The target was a DUF6883 domain-containing protein from Cyanophyceae.

Target sequence: MTAIRQLATTNKAVEDNTNEYGTFYTIAGNLQGVNGQNLAVITVWLESKHDGSFRFITLKPKKD

Starting nanobody sequence, its residues numbered sequentially along the chain: QVQLVESGGGSVQPGESLRLSCQASGRLDFFLAMAWYRQAPGKQRELVARISIAGTIAYGDSAWGRFTISRDNTRNTVYLQMTSLNVEDTAVYYCNGLRARIGGRIGLVDYWGRGTQVTVSS

Computed backbone of the complex, before any changes:
Amino acid sequence: MTAIRQLATTNKAVEDNTNEYGTFYTIAGNLQGVNGQNLAVITVWLESKHDGSFRFITLKPKKD
Amino acid sequence: QVQLVESGGGSVQPGESLRLSCQASGRLDFFLAMAWYRQAPGKQRELVARISIAGTIAYGDSAWGRFTISRDNTRNTVYLQMTSLNVEDTAVYYCNGLRARIGGRIGLVDYWGRGTQVTVSS
Repeated sequence: MTAIRQLATTNKAVEDNTNEYGTFYTIAGNLQGVNGQNLAVITVWLESKHDGSFRFITLKPKKD
Repeated sequence: QVQLVESGGGSVQPGESLRLSCQASGRLDFFLAMAWYRQAPGKQRELVARISIAGTIAYGDSAWGRFTISRDNTRNTVYLQMTSLNVEDTAVYYCNGLRARIGGRIGLVDYWGRGTQVTVSS
């Protein structure tokens, strides 16, 4: 079902916090591993206070 | 499938105004930012204005306080209000949407519309 599949793969940015460098966002997603297994991750991004550009900062596993 | 469709371009005389619209096929809040770029003949594509999901706005050097970017999330539409147009504003104007890509390689992906022509001449 396309709607369910789209929701599972849609990566909405959630505003986390703001500091002197700009605004941080988290985006949940899935990475496909070497063996074809999906790894659930949280990615962290920064929107620069100066020019509004975005930069990837880091990721972390979402699993226990 | 992401689609961005620009409209509102046309021919105008110097000093006149135009409002460009960009309709997204999906929700605007799936984009980290929306922007307008332009490319005049013989010149490189340049940023006109960008608005982030948090509402932060940046303008390119060509803006003399004459252009305003805004968005309407209920209509999934981004606007560029242009006033006091002059001949140097003649260009193809492109809508741009920035999304995070997480599957495969992590990064940023730009989506582009096909552009709408703005011509300013007397």

Every statement about structure or binding made here was computed by a model; none was measured.

The first variant carried p.Ala54Asp. Ala54 sat in CDR2, the second of the nanobody's three binding loops, and its small nonpolar side chain packed against Tyr25 of the target. Once p.Ala54Asp was introduced, the binder was predicted to become weaker, and the starting sequence remained the parent sequence. The model did not settle on a reliable placement for Asp54, so its contacts could not be described. A likely reason is that a charged side chain was poorly suited to a site where a small nonpolar one had rested on an aromatic ring.

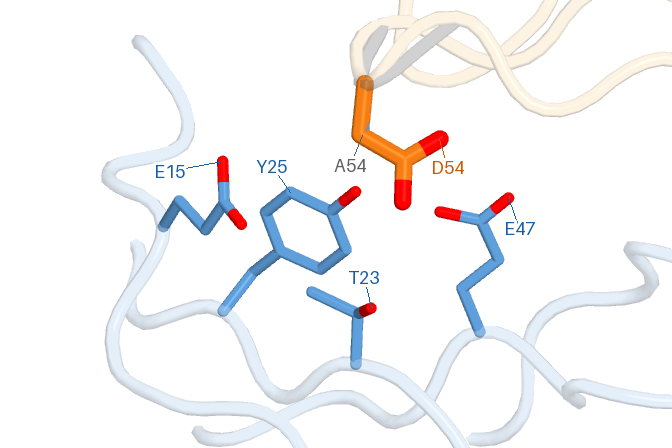
Close-up of p.Ala54Asp laid onto the earlier design's pose, with the old side chain in gray, the new one in orange and target residues Glu15, Thr23, Tyr25 and Glu47 in blue. Throughout, dashed lines are the polar contacts of just the one model drawn; the description keeps to bonds found in a majority of the models.

The next variant combined p.Arg27Tyr in CDR1 with p.Leu98Tyr and p.Leu108Ala in CDR3. Arg27 had lain close to target Lys12, a residue of like charge. Leu98 packed on target Phe54, and Leu108 packed on both Trp45 and Phe54 of the target. Introduced into the parent sequence, the three mutations together produced a predicted loss in binding, and none was kept. No dependable arrangement was obtained for the new residues. Alanine offered less nonpolar surface than leucine to the two target aromatics, which may have contributed, but the share of each mutation could not be separated.

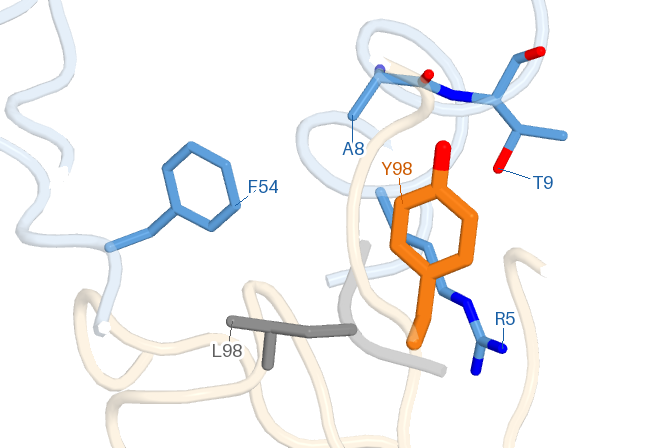
Close-up of p.Leu98Tyr with target residues Arg5, Ala8, Thr9 and Phe54.

In another variant, p.Ser52Arg and p.Thr56Ser in CDR2 were joined by p.Leu108Glu in CDR3. Ser52 formed a hydrogen bond to target Glu47 and packed on target Phe54, whereas Thr56 made only marginal contact with Glu47. Leu108 again covered Trp45 and Phe54. This variant bound the target worse, probably, according to the model, and the parent sequence was unchanged. The new side chains could not be placed with confidence. The charge of Glu108 was probably unfavorable beside two target aromatics, although the effects of the CDR2 mutations were not isolated.

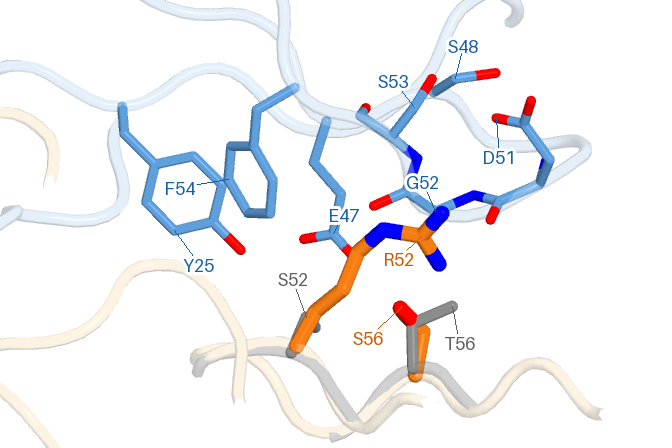
Close-up of p.Ser52Arg and p.Thr56Ser laid onto the earlier design's pose, with target residues Tyr25, Glu47, Ser48, Asp51, Gly52, Ser53 and Phe54.

The pair p.Ile53Leu and p.Arg99Leu was then examined. Ile53, in CDR2, packed on target Tyr25; Arg99, in CDR3, had no steady contact with the target. It was the joint consequence of these two mutations that was modelled, and binding was predicted to improve. Both were carried forward into a new parent sequence. Leu53 still packed on Tyr25 and now also reached target Ala13, while Leu99 made only slight contact with target Thr9. Nearby, the backbone of binder Asp29 gained a hydrogen bond with the backbone of Ala13, Leu32 packed on Tyr25, and the backbone of Ala54 formed a hydrogen bond to Tyr25. Leucine and isoleucine are equal in size, so the difference at position 53 presumably lay in side-chain shape; any contribution from Leu99 remained unresolved.

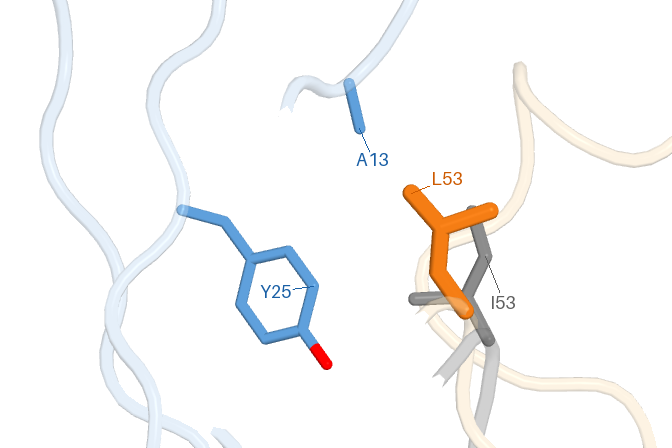
Close-up of p.Ile53Leu with target residues Ala13 and Tyr25.

Two nonpolar positions were altered together in the variant with p.Ala33Phe and p.Leu108Val. Ala33, in CDR1, packed on target Phe54, and Leu108 on Trp45 and Phe54. With this pair, binding was predicted to come out far weaker than for the parent sequence, which was therefore retained. The model gave no trustworthy placement for either new residue. Phenylalanine may have been too large for the space occupied by Ala33, while valine supplied less bulk than leucine; the result did not show which mattered more.

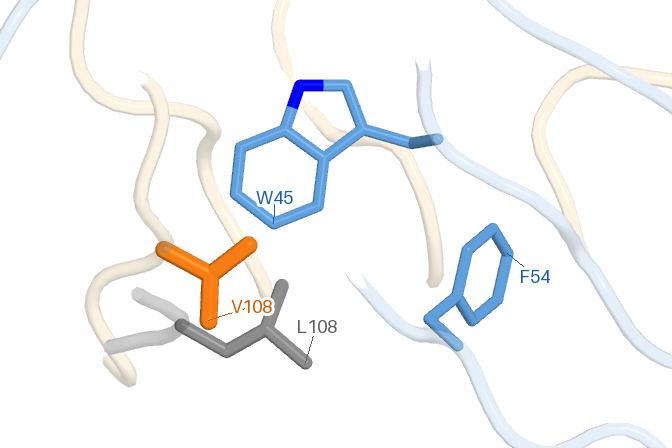
Close-up of p.Leu108Val laid onto the earlier design's pose, with target residues Trp45 and Phe54.

Two neighboring CDR1 residues were replaced by p.Asp29Ser and p.Phe30Asn. Asp29 packed on target Lys12 and shared a backbone-to-backbone hydrogen bond with Ala13, while Phe30 packed on target residues Thr10, Asn11 and Lys12. Once both mutations were introduced, the binder was predicted to become weaker, and neither was retained. Ser29 kept only marginal contact with Lys12 and Ala13, and Asn30 packed on Thr10 alone. Binder Arg27 was also no longer close to Lys12, but relief from that like-charge pairing did not offset the loss. The pair had removed a negative charge near Lys12 and a large aromatic side chain, either of which could plausibly have been costly.

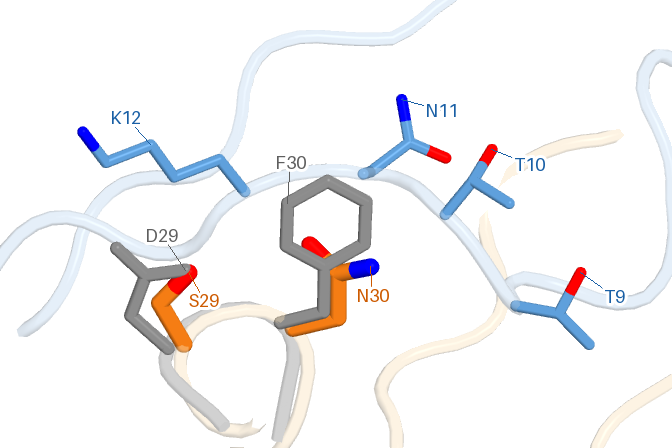
Close-up of p.Phe30Asn and p.Asp29Ser with target residues Thr9, Thr10, Asn11 and Lys12.

A single mutation, p.Thr56His, was made at the CDR2 position where threonine had only grazed target Glu47. Introduced into the parent sequence, it produced a predicted gain in binding and was carried forward. His56 both packed on Glu47 and formed a hydrogen bond to it. The larger, polar imidazole, which can also carry a positive charge, was probably a better partner for an acidic residue.

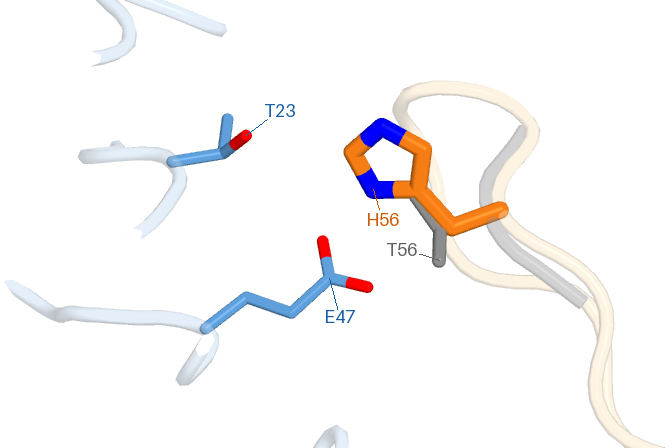
Close-up of p.Thr56His with target residues Thr23 and Glu47.

The following variant changed three CDR2 residues through p.Leu53Ile, p.Ala54Gly and p.His56Thr, the first and last restoring the starting residues. Leu53 packed on target Ala13 and Tyr25. Ala54 packed on Glu15 and Tyr25, with a backbone hydrogen bond to Tyr25, and His56 engaged Glu47. This variant bound the target worse, probably, in the model's estimate, and the parent sequence stood. Ile53 retained Tyr25 but not Ala13, Gly54 made only marginal contact with Tyr25 and Glu47, and Thr56 hydrogen-bonded to Glu47 while packing on Gly52. New packing of binder Ser52 on Phe54 and binder Tyr111 on target Leu7 did not compensate. In CDR1, Asp29 lost its backbone hydrogen bond with Ala13, Leu32 its packing on Tyr25, and Ala33 its packing on Phe54. The reduced side-chain surface at position 54 may have contributed, but the three effects were not separable.

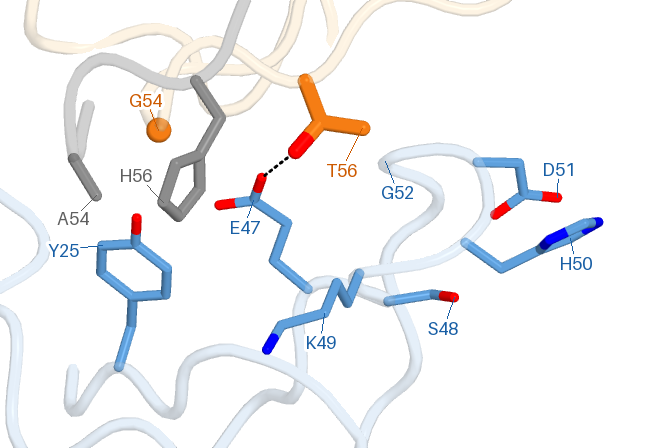
Close-up of p.His56Thr and p.Ala54Gly with target residues Tyr25, Glu47, Ser48, Lys49, His50, Asp51 and Gly52.

Next, p.Ala58Ile in CDR2 was combined with p.Arg101Glu and p.Gly104Pro in CDR3. Ala58 had no steady contact with the target, Arg101 packed on target Ala8, and Gly104 made slight contact with target Leu31. It was the combined effect that was assessed: binding was predicted to improve, and all three mutations entered the parent sequence. Ile58 only skimmed Asp51 and Gly52, Glu101 still packed on Ala8, and Pro104 packed on target Gln6. Binder Arg50 gained a salt bridge with Glu47 and a hydrogen bond to the backbone of Gly52. The added nonpolar surface of proline may have helped, but no mutation could be credited individually.

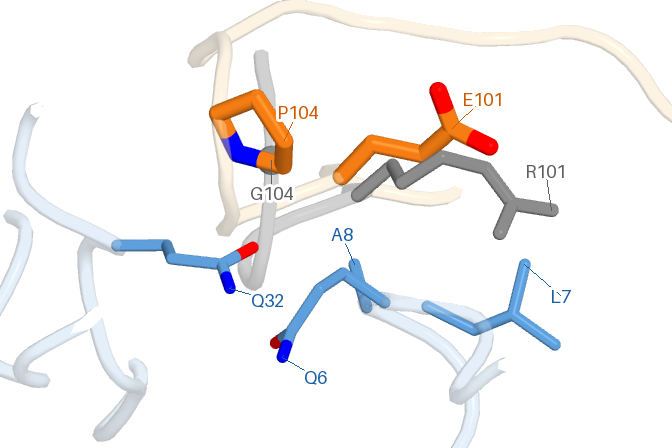
Close-up of p.Arg101Glu and p.Gly104Pro with target residues Gln6, Leu7, Ala8 and Gln32.

At the center of the CDR3 contact, Ile102 packed on target residues Ile27, Gly29 and Thr43, and was replaced in the p.Ile102Val variant. With this mutation, binding was predicted to come out weaker than for the parent sequence, and isoleucine was retained. Val102 kept its packing on Gly29 and Thr43 but lost Ile27, despite a new backbone hydrogen bond to target Thr9. The smaller side chain probably filled this site less completely.

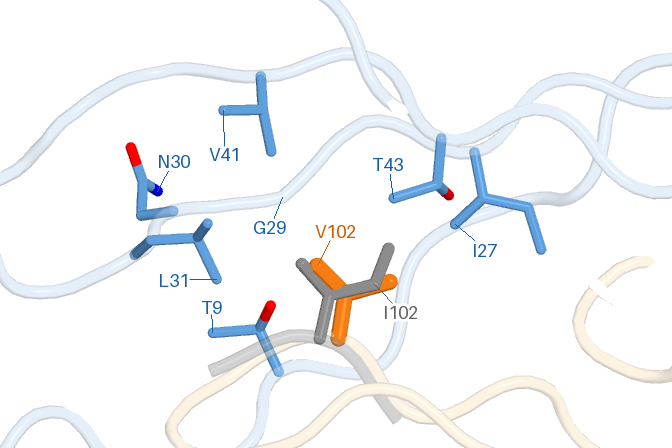
Close-up of p.Ile102Val with target residues Thr9, Ile27, Gly29, Asn30, Leu31, Val41 and Thr43.

The p.Arg50Thr variant tested the CDR2 residue that formed a salt bridge with Glu47, hydrogen-bonded to the backbone of Gly52 and packed on Phe54. Once the mutation was introduced, the binder was predicted to become weaker, and Arg50 was kept. Thr50 had no steady contact with the target, and the packing of Glu101 on Ala8 and of Pro104 on Gln6 also disappeared. Loss of the long, positively charged side chain near Glu47 offered a plausible explanation.

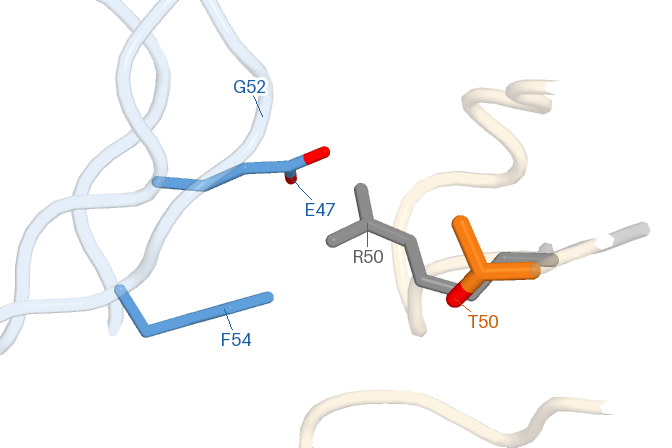
Close-up of p.Arg50Thr with target residues Glu47, Gly52 and Phe54.

Position 102 was also changed by p.Ile102Tyr, replacing the isoleucine packed on Ile27, Gly29 and Thr43. Introduced into the parent sequence, this mutation produced a large predicted loss in binding and was not kept. Tyr102 packed on Ala8, Gly29, Leu31 and Thr43 and formed a hydrogen bond to Thr43, but contact with Ile27 was lost. So were the contacts of Glu101 with Ala8, Pro104 with Gln6 and Ile106 with Leu31. The bulkier aromatic side chain probably displaced its neighbors in CDR3.

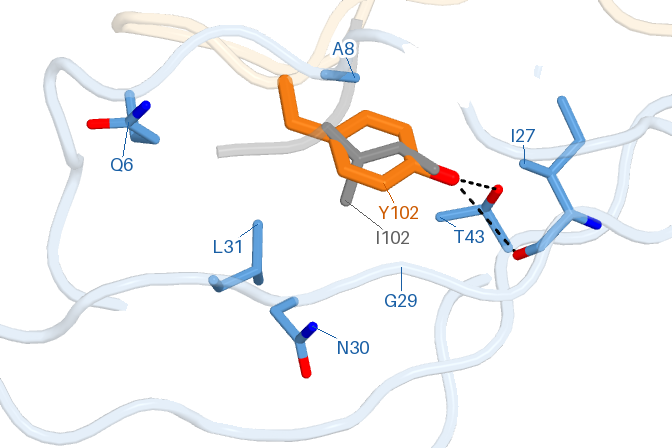
Close-up of p.Ile102Tyr with target residues Gln6, Ala8, Ile27, Gly29, Asn30, Leu31 and Thr43.

In the p.Leu53Ile variant, the leucine resting on Ala13 and Tyr25 was changed on its own. This variant bound the target far worse, probably, by the model's reckoning, and Leu53 remained in the parent sequence. Ile53 packed on Tyr25 but not Ala13. The packing of Leu32 on Tyr25, the salt bridge between Arg50 and Glu47, and the backbone hydrogen bond from Ala54 to Tyr25 were lost as well. Because the two side chains are equal in size, shape was again the likelier cause.

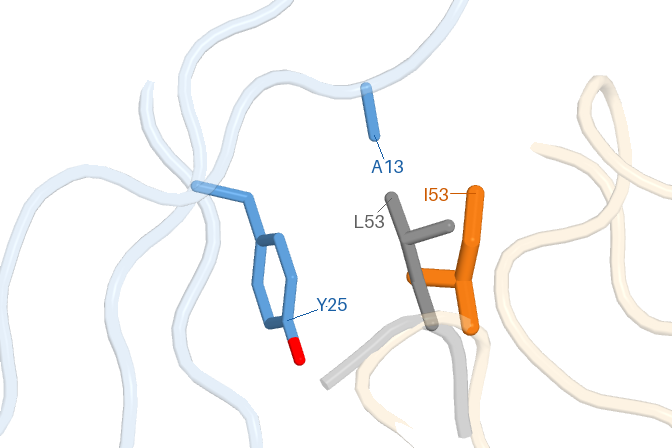
Close-up of p.Leu53Ile with target residues Ala13 and Tyr25.

Two CDR3 residues were exchanged for their isomers in the variant with p.Ile102Leu and p.Leu108Ile. Ile102 packed on Ile27, Gly29 and Thr43, and Leu108 on Trp45 and Phe54. It was the effect of the pair that was modelled: binding was predicted to worsen, and neither mutation was retained. Leu102 packed only on Thr43, whereas Ile108 kept both aromatic contacts. Leu32 gained packing on Trp45, but the salt bridge from Arg50 to Glu47 and the contacts of Glu101 with Ala8 and Pro104 with Gln6 were lost. The altered shape at position 102 may have been responsible, though position 108 could not be excluded.

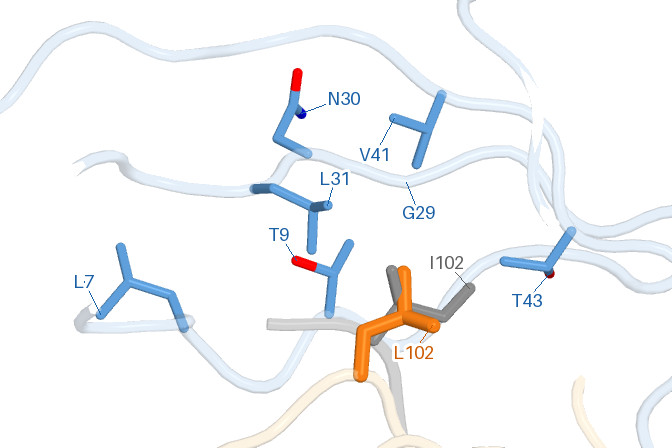
Close-up of p.Ile102Leu with target residues Leu7, Thr9, Gly29, Asn30, Leu31, Val41 and Thr43.

The p.Ile58Asp variant replaced a CDR2 residue that made only slight contact with Asp51 and Gly52. With this mutation, binding was predicted to come out about equal to that of the parent sequence, which was left as it was. Asp58 touched the same two residues just as lightly. Arg50, however, lost both its salt bridge with Glu47 and its hydrogen bond to the backbone of Gly52, and the contacts did not explain why this carried no predicted cost.

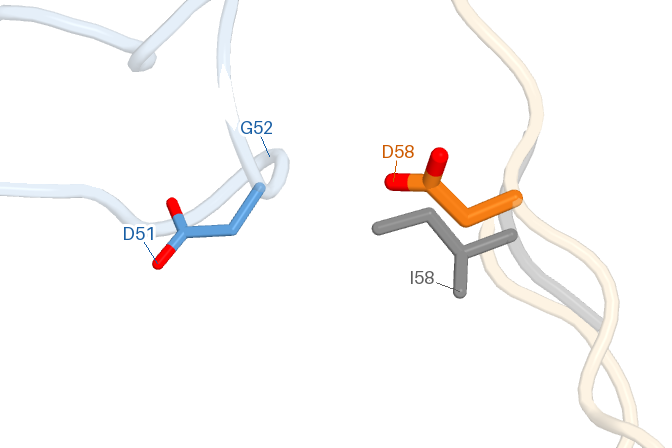
Close-up of p.Ile58Asp with target residues Asp51 and Gly52.

A further variant paired p.Arg50Ser in CDR2 with p.Leu98Phe in CDR3. Arg50 contacted Glu47, Gly52 and Phe54 as before, and Leu98 packed on Phe54. Once the two mutations were introduced, the binder was predicted to become much weaker, and the parent sequence was retained. Ser50 made no steady contact, Phe98 still packed on Phe54, the binder shifted in its modelled pose, and Pro104 no longer packed on Gln6. Loss of the positive charge at position 50 probably contributed, but the effect of Phe98 was not isolated.

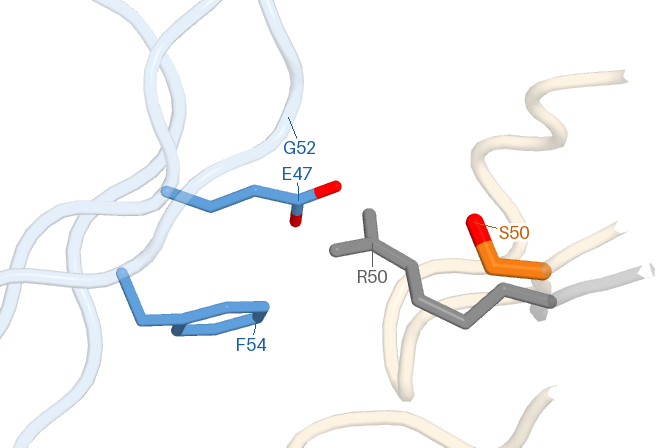
Close-up of p.Arg50Ser with target residues Glu47, Gly52 and Phe54.

The best design overall was therefore the parent sequence carrying p.Ile53Leu, p.Thr56His, p.Ala58Ile, p.Arg99Leu, p.Arg101Glu and p.Gly104Pro. It was predicted to bind far better than the starting nanobody, through an interface modelled with moderate confidence.

Best design: QVQLVESGGGSVQPGESLRLSCQASGRLDFFLAMAWYRQAPGKQRELVARISLAGHIIYGDSAWGRFTISRDNTRNTVYLQMTSLNVEDTAVYYCNGLLAEIGPRIGLVDYWGRGTQVTVSS

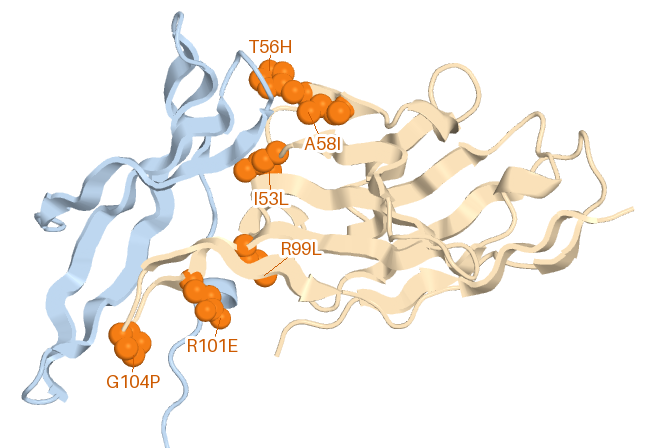
The whole final complex, with the target in pale blue, the binder in pale orange and the side chains that differ from the start as orange spheres.

Taken together, the predictions favored a binder that met this target with a closely fitted nonpolar surface bordered by a few polar contacts. Two positions were the most sensitive to shape. Leucine was favored at position 53, against Ala13 and Tyr25, and isoleucine at position 102, against Ile27, Gly29 and Thr43, where smaller, larger and isomeric replacements all fared worse, the last only in combination. A small nonpolar residue was favored at position 54: aspartate was unfavorable alone, and glycine was part of a weaker combination. Leucines at positions 98 and 108 suited the aromatic surface of Phe54 and Trp45, although their replacements were tested only alongside other mutations.

Near acidic Glu47, the predictions favored histidine at position 56 and arginine at position 50. The salt bridge from Arg50 did not appear decisive in itself, since it was lost without predicted cost when position 58 was changed. Asp29 and Phe30 seemed worth keeping beside Lys12, but they were only replaced together. Position 58 tolerated either isoleucine or aspartate, and the separate contributions of Leu99, Glu101 and Pro104 remained unknown. What the predictions advised against was charge at position 54, loss of the arginine at position 50, and any change of shape at positions 53 and 102 made on the assumption that one nonpolar side chain would serve as well as another.